The target is a putative DNA-binding domain-containing protein from Asteroideae, and the binder is a nanobody. The site poses a mixed chemical problem. Part of it is an exposed strand with greasy and aromatic side chains, which reward close, water-excluding contact. Beside that strand runs a helix studded with arginines, which offer positive charge but also long, flexible chains. A binder has to cover the first and come to terms with the second, while satisfying the polar backbone groups in between. Everything below about structures and effects is computed from a structural model, plausible but never measured.

Target sequence: MTADGCNGCHLFPAGSGEERKKKRYIGVSLRSSGNWAAEIMVPGKVRKWLGIFGTVEEAARAYDRASIRYRGKTGKTNFPVEEYPELEPENNAQGS

Starting binder sequence: EVQLVESGGGLVQAGGSLRLSCVASGIELSDDSSAWYRQPPGNERDWVATIHFGLRSYADSVKGRFTVSRDNAKNTLYLQMNSLEPEDTATYYCWDSKEDIWGQGTLVTVSS

Modelled complex:
Amino acid sequence: MTADGCNGCHLFPAGSGEERKKKRYIGVSLRSSGNWAAEIMVPGKVRKWLGIFGTVEEAARAYDRASIRYRGKTGKTNFPVEEYPELEPENNAQGS
Amino acid sequence: EVQLVESGGGLVQAGGSLRLSCVASGIELSDDSSAWYRQPPGNERDWVATIHFGLRSYADSVKGRFTVSRDNAKNTLYLQMNSLEPEDTATYYCWDSKEDIWGQGTLVTVSS
């Protein structure tokens, strides 16, 4: 079923049998090899290729890390920013 | 000039290990993506491994045998290849996302 709020989005098909629309990840695409590519639009530049990844989740997370790095925590991400603690400010700074 | 230079290729027997290096100049490798690809003789270039920030991703054919890493102090990308098999024979290329550039390649030949 088509996800609301993603009009015109397509889940990457697994073949002619693909009938479910799943969440479309931002900045990822399926390559003919079966691997996944990620890319992002960086400030003042054309699209930046982030590379190839073995799973769609890895590619989507690569996009997210780049989005956080280049745009900060308000940048669009595929997964909650809480899942990227290595990119967040030090949480322990609040403990003092 | 922006440049990537691969090295460390050569002839190695099956079951052996080899470490490839890719030295960047004209750019500084960062947390952005760097990757290794390989082109077997007479075939298309295949993706091998990517490092992106702390994420390391591998093609199924090399998972558990190859390790990608980066050394920022040396501006160098590495590929540690263990348990090499003849099907790993290829020219290996490094790539970096900063300028979307490729190296010239280093040949790895794995004999039985």

Numbering simply counts along each chain as shown, not by an antibody scheme. On the target, the strand and the turn after it supply W49, L50, I52, F53 and G54; the helix supplies E58, R61, A62, R65, A66, R69 and Y70. Both chains have an F53, so watch whose is meant. Each variant below is made from the incumbent, the best design so far, and compared with it.

The first variant is D31L+S33D, both in CDR1. In the starting design, binder D31 forms a salt bridge with the target's R69, while S33 hydrogen-bonds through its side chain to the backbone of the target's L50 and rests against that residue. On the matter of D31L+S33D, binding is predicted to suffer badly, and the starting design remains the incumbent. The model finds no dependable placement for either new residue. A likely reason is that leucine cannot pair with R69's charge, though the two changes are not separated.

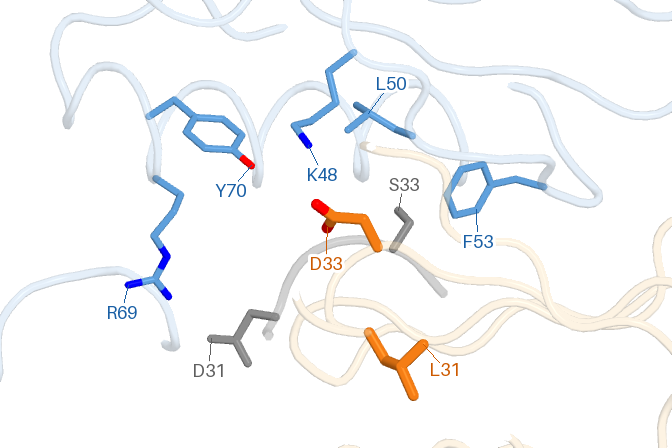
D31L and S33D (old side chains gray, new orange) laid onto the earlier pose, with target residues including L50 and R69 in blue. Here and below, any dashes link polar atoms that lie close in one sampled model; only those that persist from model to model count as bonds in the text.

Next comes D32G, also in CDR1. Binder D32 hydrogen-bonds to the target's Y70, and glycine has no side chain with which to do so. D32G against the target: no effect, by the model's estimate, so the incumbent stays. Glycine makes no lasting contact with the target, which suggests that the bond to Y70 contributes little here.

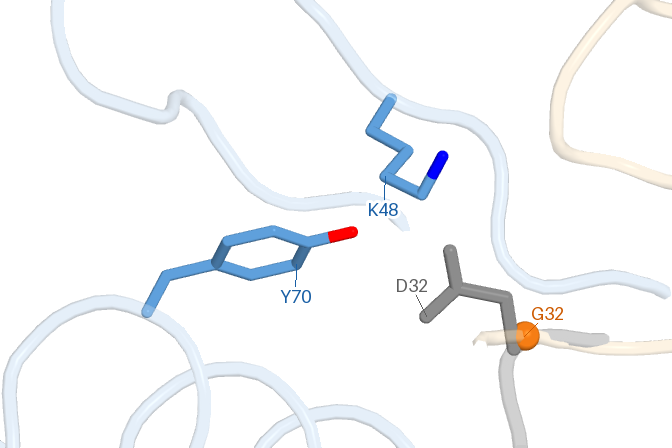
D32G, with the target's K48 and Y70.

The variant S33A+F53L touches two loops. S33 has the L50 contacts already described; F53, in CDR2, lies against the target's R65, R69 and L87. Adding S33A+F53L to the binder should make binding much weaker, according to the prediction, and the incumbent is kept. Neither replacement is placed with confidence. Alanine cannot supply serine's side-chain hydrogen bond and leucine lacks phenylalanine's ring, so either loss could matter; the pair does not say which.

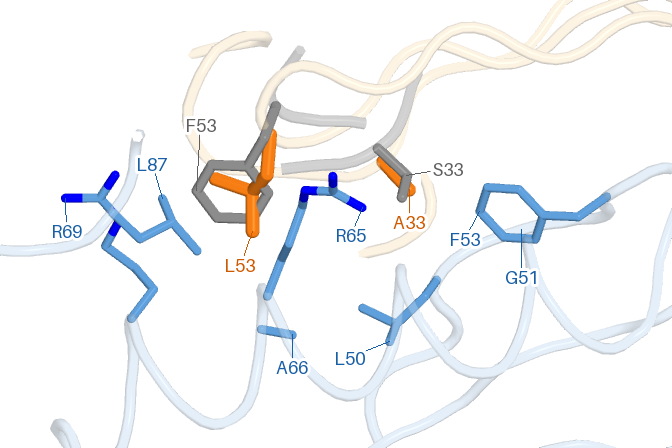
S33A and F53L laid onto the earlier pose, with target residues including L50, R65 and R69.

H52I+D100R pairs a CDR2 change with one in CDR3. Binder H52 packs against the target's F53, A62 and R65 and hydrogen-bonds to the backbone of A62. D100 sits near the target's W49 with hardly any contact. After H52I+D100R, the binder is predicted to hold on to the target far more tightly than the incumbent does, and this variant becomes the new incumbent. I52 now nestles against the target's L50 and F53, whereas R100 finds no stable partner. Nearby, the binder's F53 gains A66 and Y70 but gives up L87, L55 leaves E58, and W95 leaves L50. Isoleucine's greasy side chain probably suits L50 and F53, but the arginine's share is unresolved.

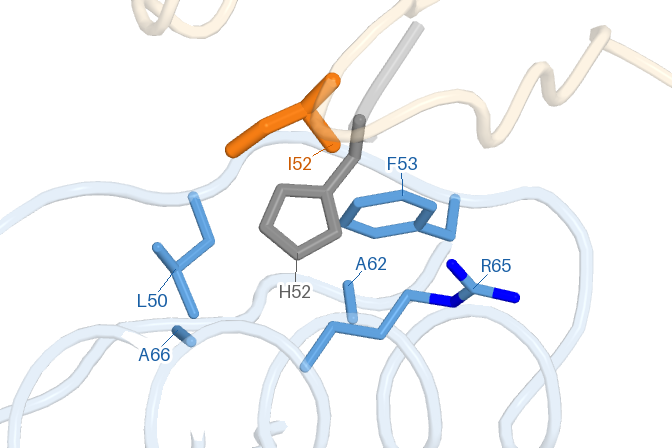
H52I, with target residues including L50, F53 and A62.

Y58V changes a CDR2 residue at the margin, where the tyrosine only grazes the target's G54. The Y58V change is predicted to be neutral for binding, and the incumbent stands. Valine grazes G54 in the same way. With so little contact at stake, losing the aromatic ring probably costs little.

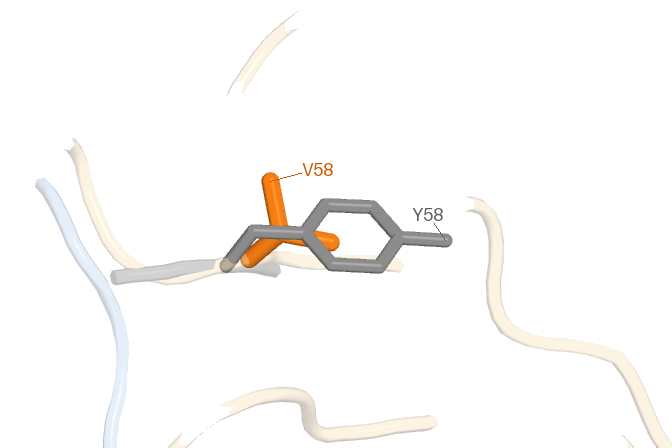
Y58V, with no target residue close enough to be drawn.

I52L revisits CDR2, where the incumbent's isoleucine packs on the target's L50 and F53. Leucine has the same atoms, branched differently. Taken alone, the I52L variant may well bind the target as tightly as the incumbent, in the model's view, and the incumbent is retained. Leucine keeps L50 but trades F53 for A62, while the binder's L55 lets go of A62. The two side chains are equally greasy and similar in size, which probably explains the tie.

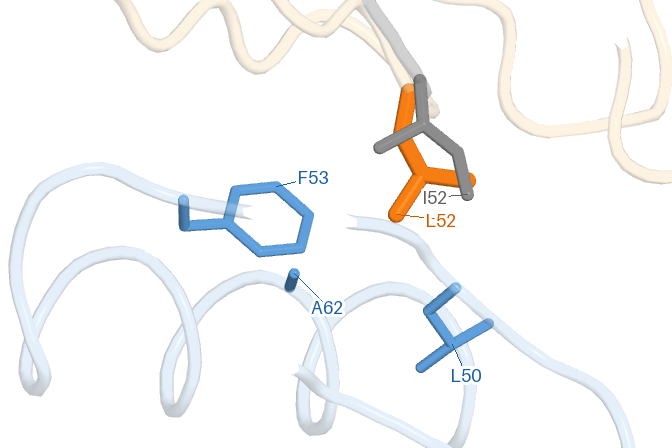
I52L, with the target's L50, F53 and A62.

R56T removes a positive charge from CDR2. Binder R56 lies near the target's E58, an apparent chance for a salt bridge, but makes only slight contact. On the matter of R56T, binding is predicted to be unaffected, and the incumbent stays. Threonine makes the same slight contact. The arginine was not forming a salt bridge, so there was probably little attraction to lose.

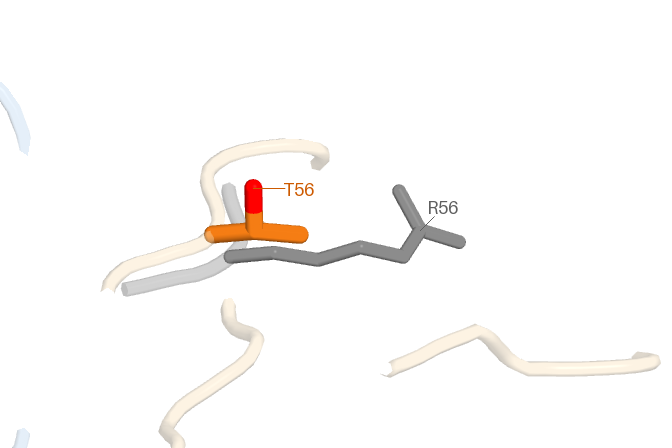
R56T, with no target residue close enough to be drawn.

L55S+S57T alters two more CDR2 positions. Binder L55 packs on the target's R61, A62 and R65. S57 rests against the target's F53, and its side chain hydrogen-bonds both to the backbone of G54 and to E58. L55S+S57T against the target: strongly unfavorable, as computed, so the incumbent is unchanged. The model cannot settle either new residue. Serine offers much less greasy surface than leucine, a plausible cause, but threonine's added bulk at 57 may also contribute.

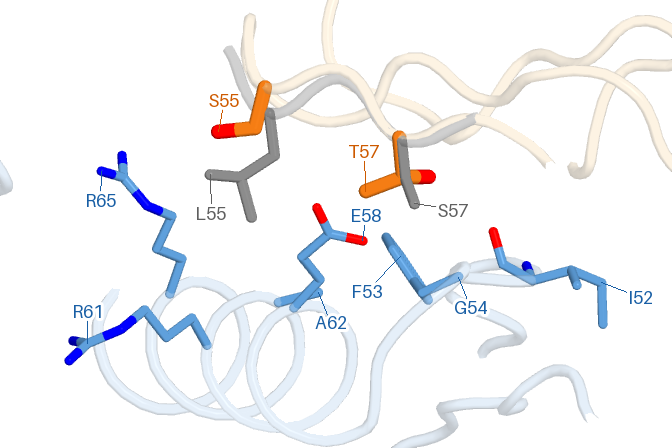
L55S and S57T laid onto the earlier pose, with target residues including F53, E58 and R65.

I52V+S57K trims one CDR2 side chain and lengthens another. I52 packs on the target's L50 and F53, and S57 has the F53, G54 and E58 contacts just listed. Adding I52V+S57K to the binder should make binding much weaker, the model predicts, and the incumbent holds. No reliable position emerges for either residue. Lysine's charge is opposite to E58's, but its long chain probably needs more room than serine's; the valine's part remains unknown.

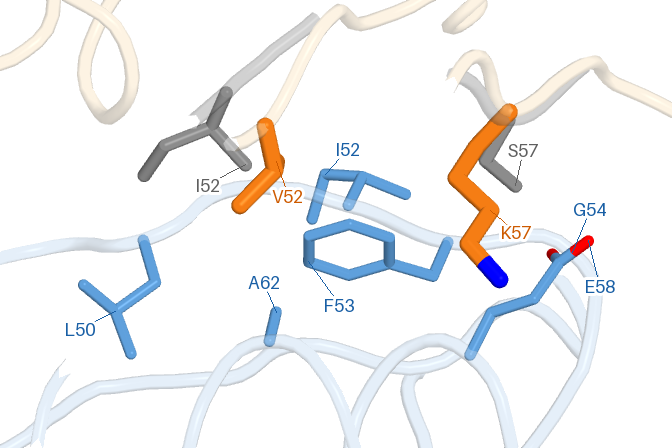
I52V and S57K laid onto the earlier pose, with target residues including L50, F53 and E58.

I52M+R56E combines a flexible greasy side chain with a reversal of charge. Here I52 again starts on the target's L50 and F53, and R56 lies loosely by E58. After I52M+R56E, the binder is predicted to hold on to the target far more loosely than the incumbent does, and the incumbent is kept. Yet M52 packs on L50 and A62, and binder D32 even gains a salt bridge with the target's K48 and a hydrogen bond to Y70. These contacts do not explain the drop. E56 finds no stable partner, and repulsion from nearby E58 is one possibility.

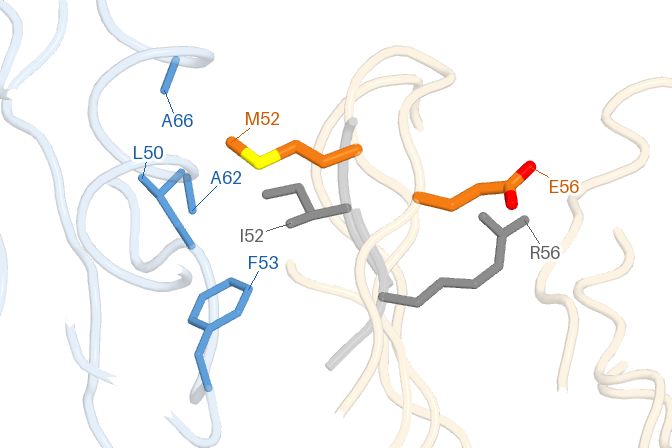
I52M and R56E, with target residues including L50, F53 and A62.

S97N lies in CDR3, where the serine sits close to the target's W49 but makes little of it. Asparagine is longer and carries an amide. The S97N change is predicted to help binding, a plain gain, and the variant becomes the new incumbent. N97 hydrogen-bonds through its side chain to the backbone of W49 and packs against that residue. Binder D32 also regains its bond to Y70, while L55 loses A62 and W95 loses W49. The extra reach and polarity of asparagine probably account for the new contact.

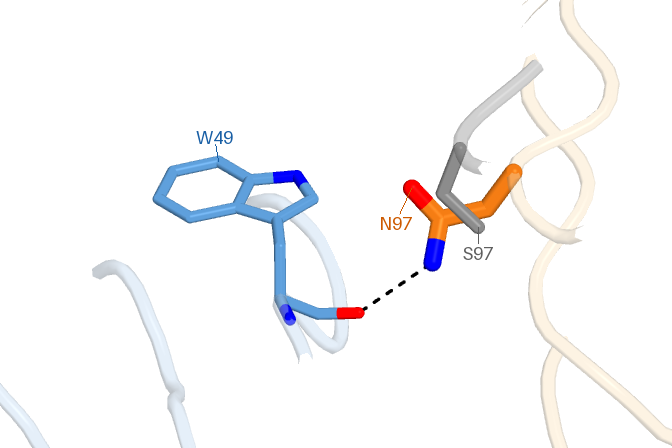
S97N, with the target's W49.

S57R tests position 57 with no other change. The serine still rests on the target's F53 and hydrogen-bonds to G54's backbone and to E58. Taken alone, the S57R variant may well bind the target far less tightly than the incumbent, by prediction, and the incumbent stays. The model gives the arginine no trustworthy placement. Its charge could in principle attract E58, so the likelier problem is its size where a small residue had fitted.

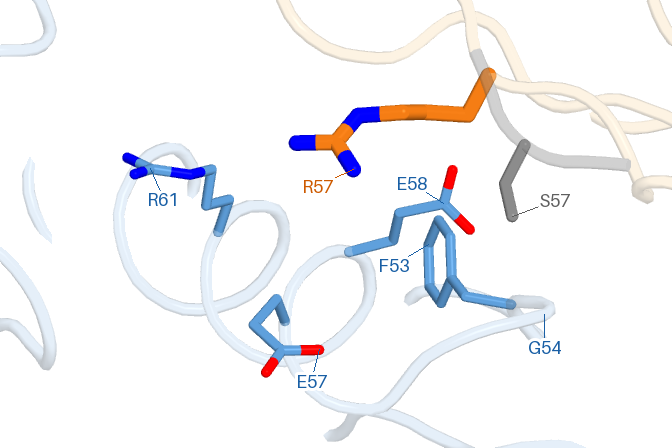
S57R, with target residues including F53, G54 and E58.

S57T+N97D joins CDR2 to CDR3. S57 has its usual three partners, and N97 bonds to the backbone of the target's W49 and packs on it. On the matter of S57T+N97D, binding is predicted to suffer severely, so the incumbent remains. Both replacements lack a dependable pose. Aspartate is close to asparagine in size but brings a negative charge and loses the amide, which may spoil the W49 contact; threonine could equally be responsible.

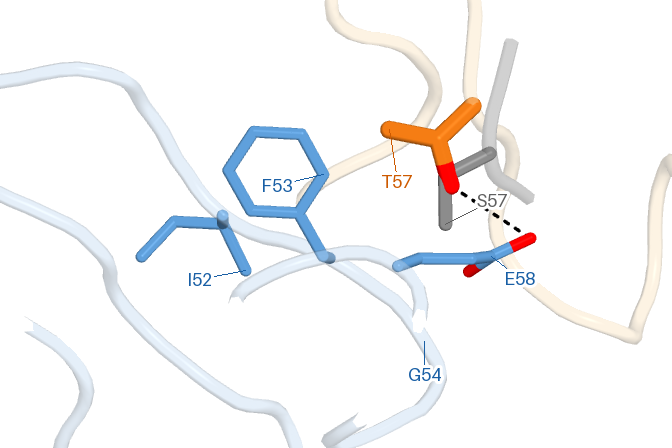
S57T from this variant, with the target's I52, F53, G54 and E58.

T50N acts on a CDR2 residue whose side chain hydrogen-bonds to the backbone of the target's I52 and which packs on the target's F53. T50N against the target: unfavorable, the model suggests, by a plain margin, and the incumbent is kept. Asparagine retains both contacts and adds a hydrogen bond to L50's backbone, so the listed contacts do not explain the loss. Perhaps its more polar side chain is a poorer neighbor for F53.

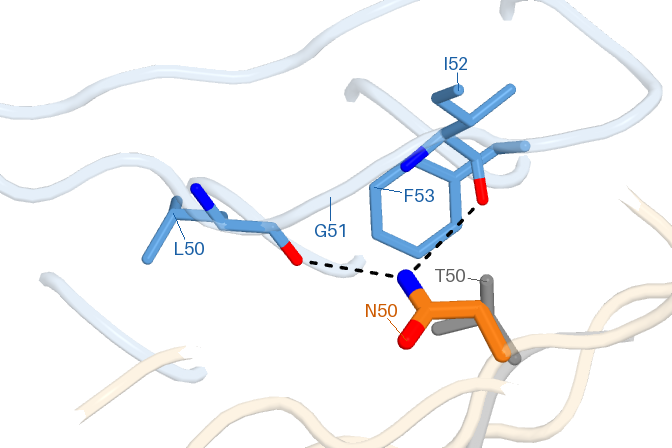
T50N, with the target's L50, G51, I52 and F53.

T50S+N97D keeps a hydroxyl at 50 but removes threonine's methyl, and again puts aspartate at 97. The old residues touch I52 and F53 in the first case and W49 in the second. Adding T50S+N97D to the binder should make binding much weaker, as modelled, and the incumbent stands. Neither residue is confidently positioned. The missing methyl may cost contact with F53, but the aspartate is an equally open suspect.

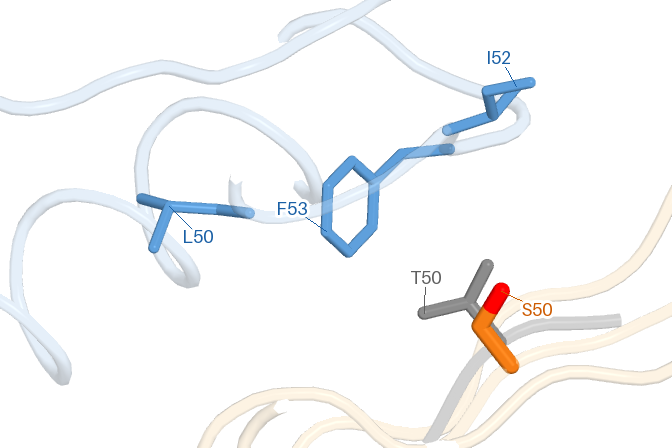
T50S from this variant laid onto the earlier pose, with the target's L50, I52 and F53.

S33L+S57D changes two serines. S33 hydrogen-bonds to the backbone of the target's L50, and S57 to G54's backbone and to E58, while also packing on F53. After S33L+S57D, the binder is predicted to hold on to the target far more loosely than the incumbent does, and the incumbent is unchanged. The model commits to no position for either. Aspartate beside E58 sets two negative charges near each other, a probable penalty, though leucine also forfeits serine's bond to L50.

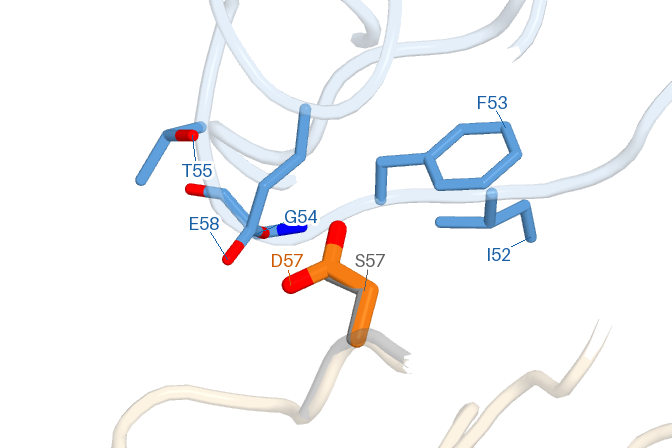
S57D from this variant laid onto the earlier pose, with target residues including F53, G54 and E58.

S33M+S57N alters the same two serines, with the same contacts at stake. Methionine is long and greasy; asparagine is polar and uncharged. The S33M+S57N change is predicted to hurt binding greatly, and the incumbent stays. Again both residues lack a reliable placement. Asparagine brings no charge to clash with E58, so its greater size may be the trouble, unless methionine's lost hydrogen bond is.

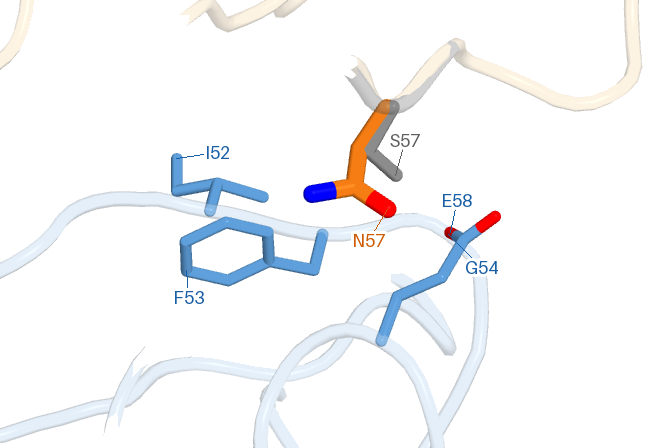
S57N from this variant laid onto the earlier pose, with the target's I52, F53, G54 and E58.

L55P changes one CDR2 residue, a leucine packed on the target's F53, R61 and R65. Taken alone, the L55P variant may well bind the target far less tightly than the incumbent, the model predicts, and the incumbent is retained. Proline keeps only R65. Elsewhere, D32 loses Y70, Y37 loses I52, and the binder's F53 loses its backbone hydrogen bond to R65. Proline's rigid ring probably disturbs the loop as well as covering less surface.

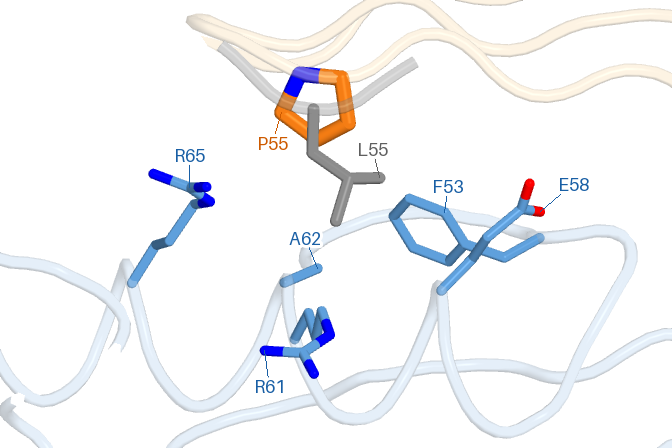
L55P, with target residues including F53, R61 and R65.

The overall best is therefore the starting design with H52I, D100R and S97N, predicted to bind far better than the start.

Final binder sequence: EVQLVESGGGLVQAGGSLRLSCVASGIELSDDSSAWYRQPPGNERDWVATIIFGLRSYADSVKGRFTVSRDNAKNTLYLQMNSLEPEDTATYYCWDNKERIWGQGTLVTVSS

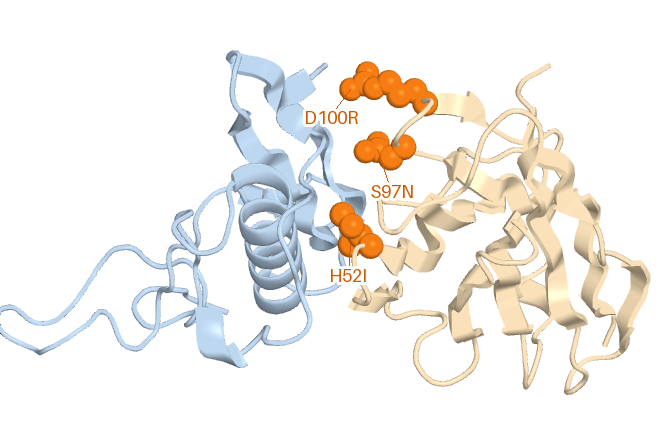
The whole final complex, target pale blue and binder pale orange, with side chains that differ from the start as orange spheres.

What, then, does this target want? The predictions favor a greasy CDR2 patch over the strand and helix. Position 52 does well with isoleucine or leucine against the target's L50 and F53; valine and methionine appear only in losing pairs, so their own effects are unknown. Position 55 favors leucine across F53 and the helix arginines. Proline fails there alone, and serine fails in a pair. Phenylalanine at 53 lies along R65, A66, R69 and Y70, and its one replacement, leucine, was tried only beside another change.

Around that patch, small polar residues do precise work. Position 57 favors serine, which meets F53, G54 and E58 together. Arginine fails alone, while threonine, lysine, aspartate and asparagine all fail in company. Serine at 33 likewise outlasts alanine, aspartate, leucine and methionine, though never in an isolated test. Threonine suits 50 better than asparagine does, and serine there is unresolved. At 97, asparagine earns its place on W49; aspartate is doubtful, having appeared only in losing pairs.

Charge calls for restraint. D31 faces R69 sensibly, but its value was never isolated. Positions 32, 56 and 58 tolerated glycine, threonine and valine respectively in the designs where these were tried, so they look like freer ground. What the predictions advise against is bulk at 57, proline at 55 and, more tentatively, new negative charge near E58.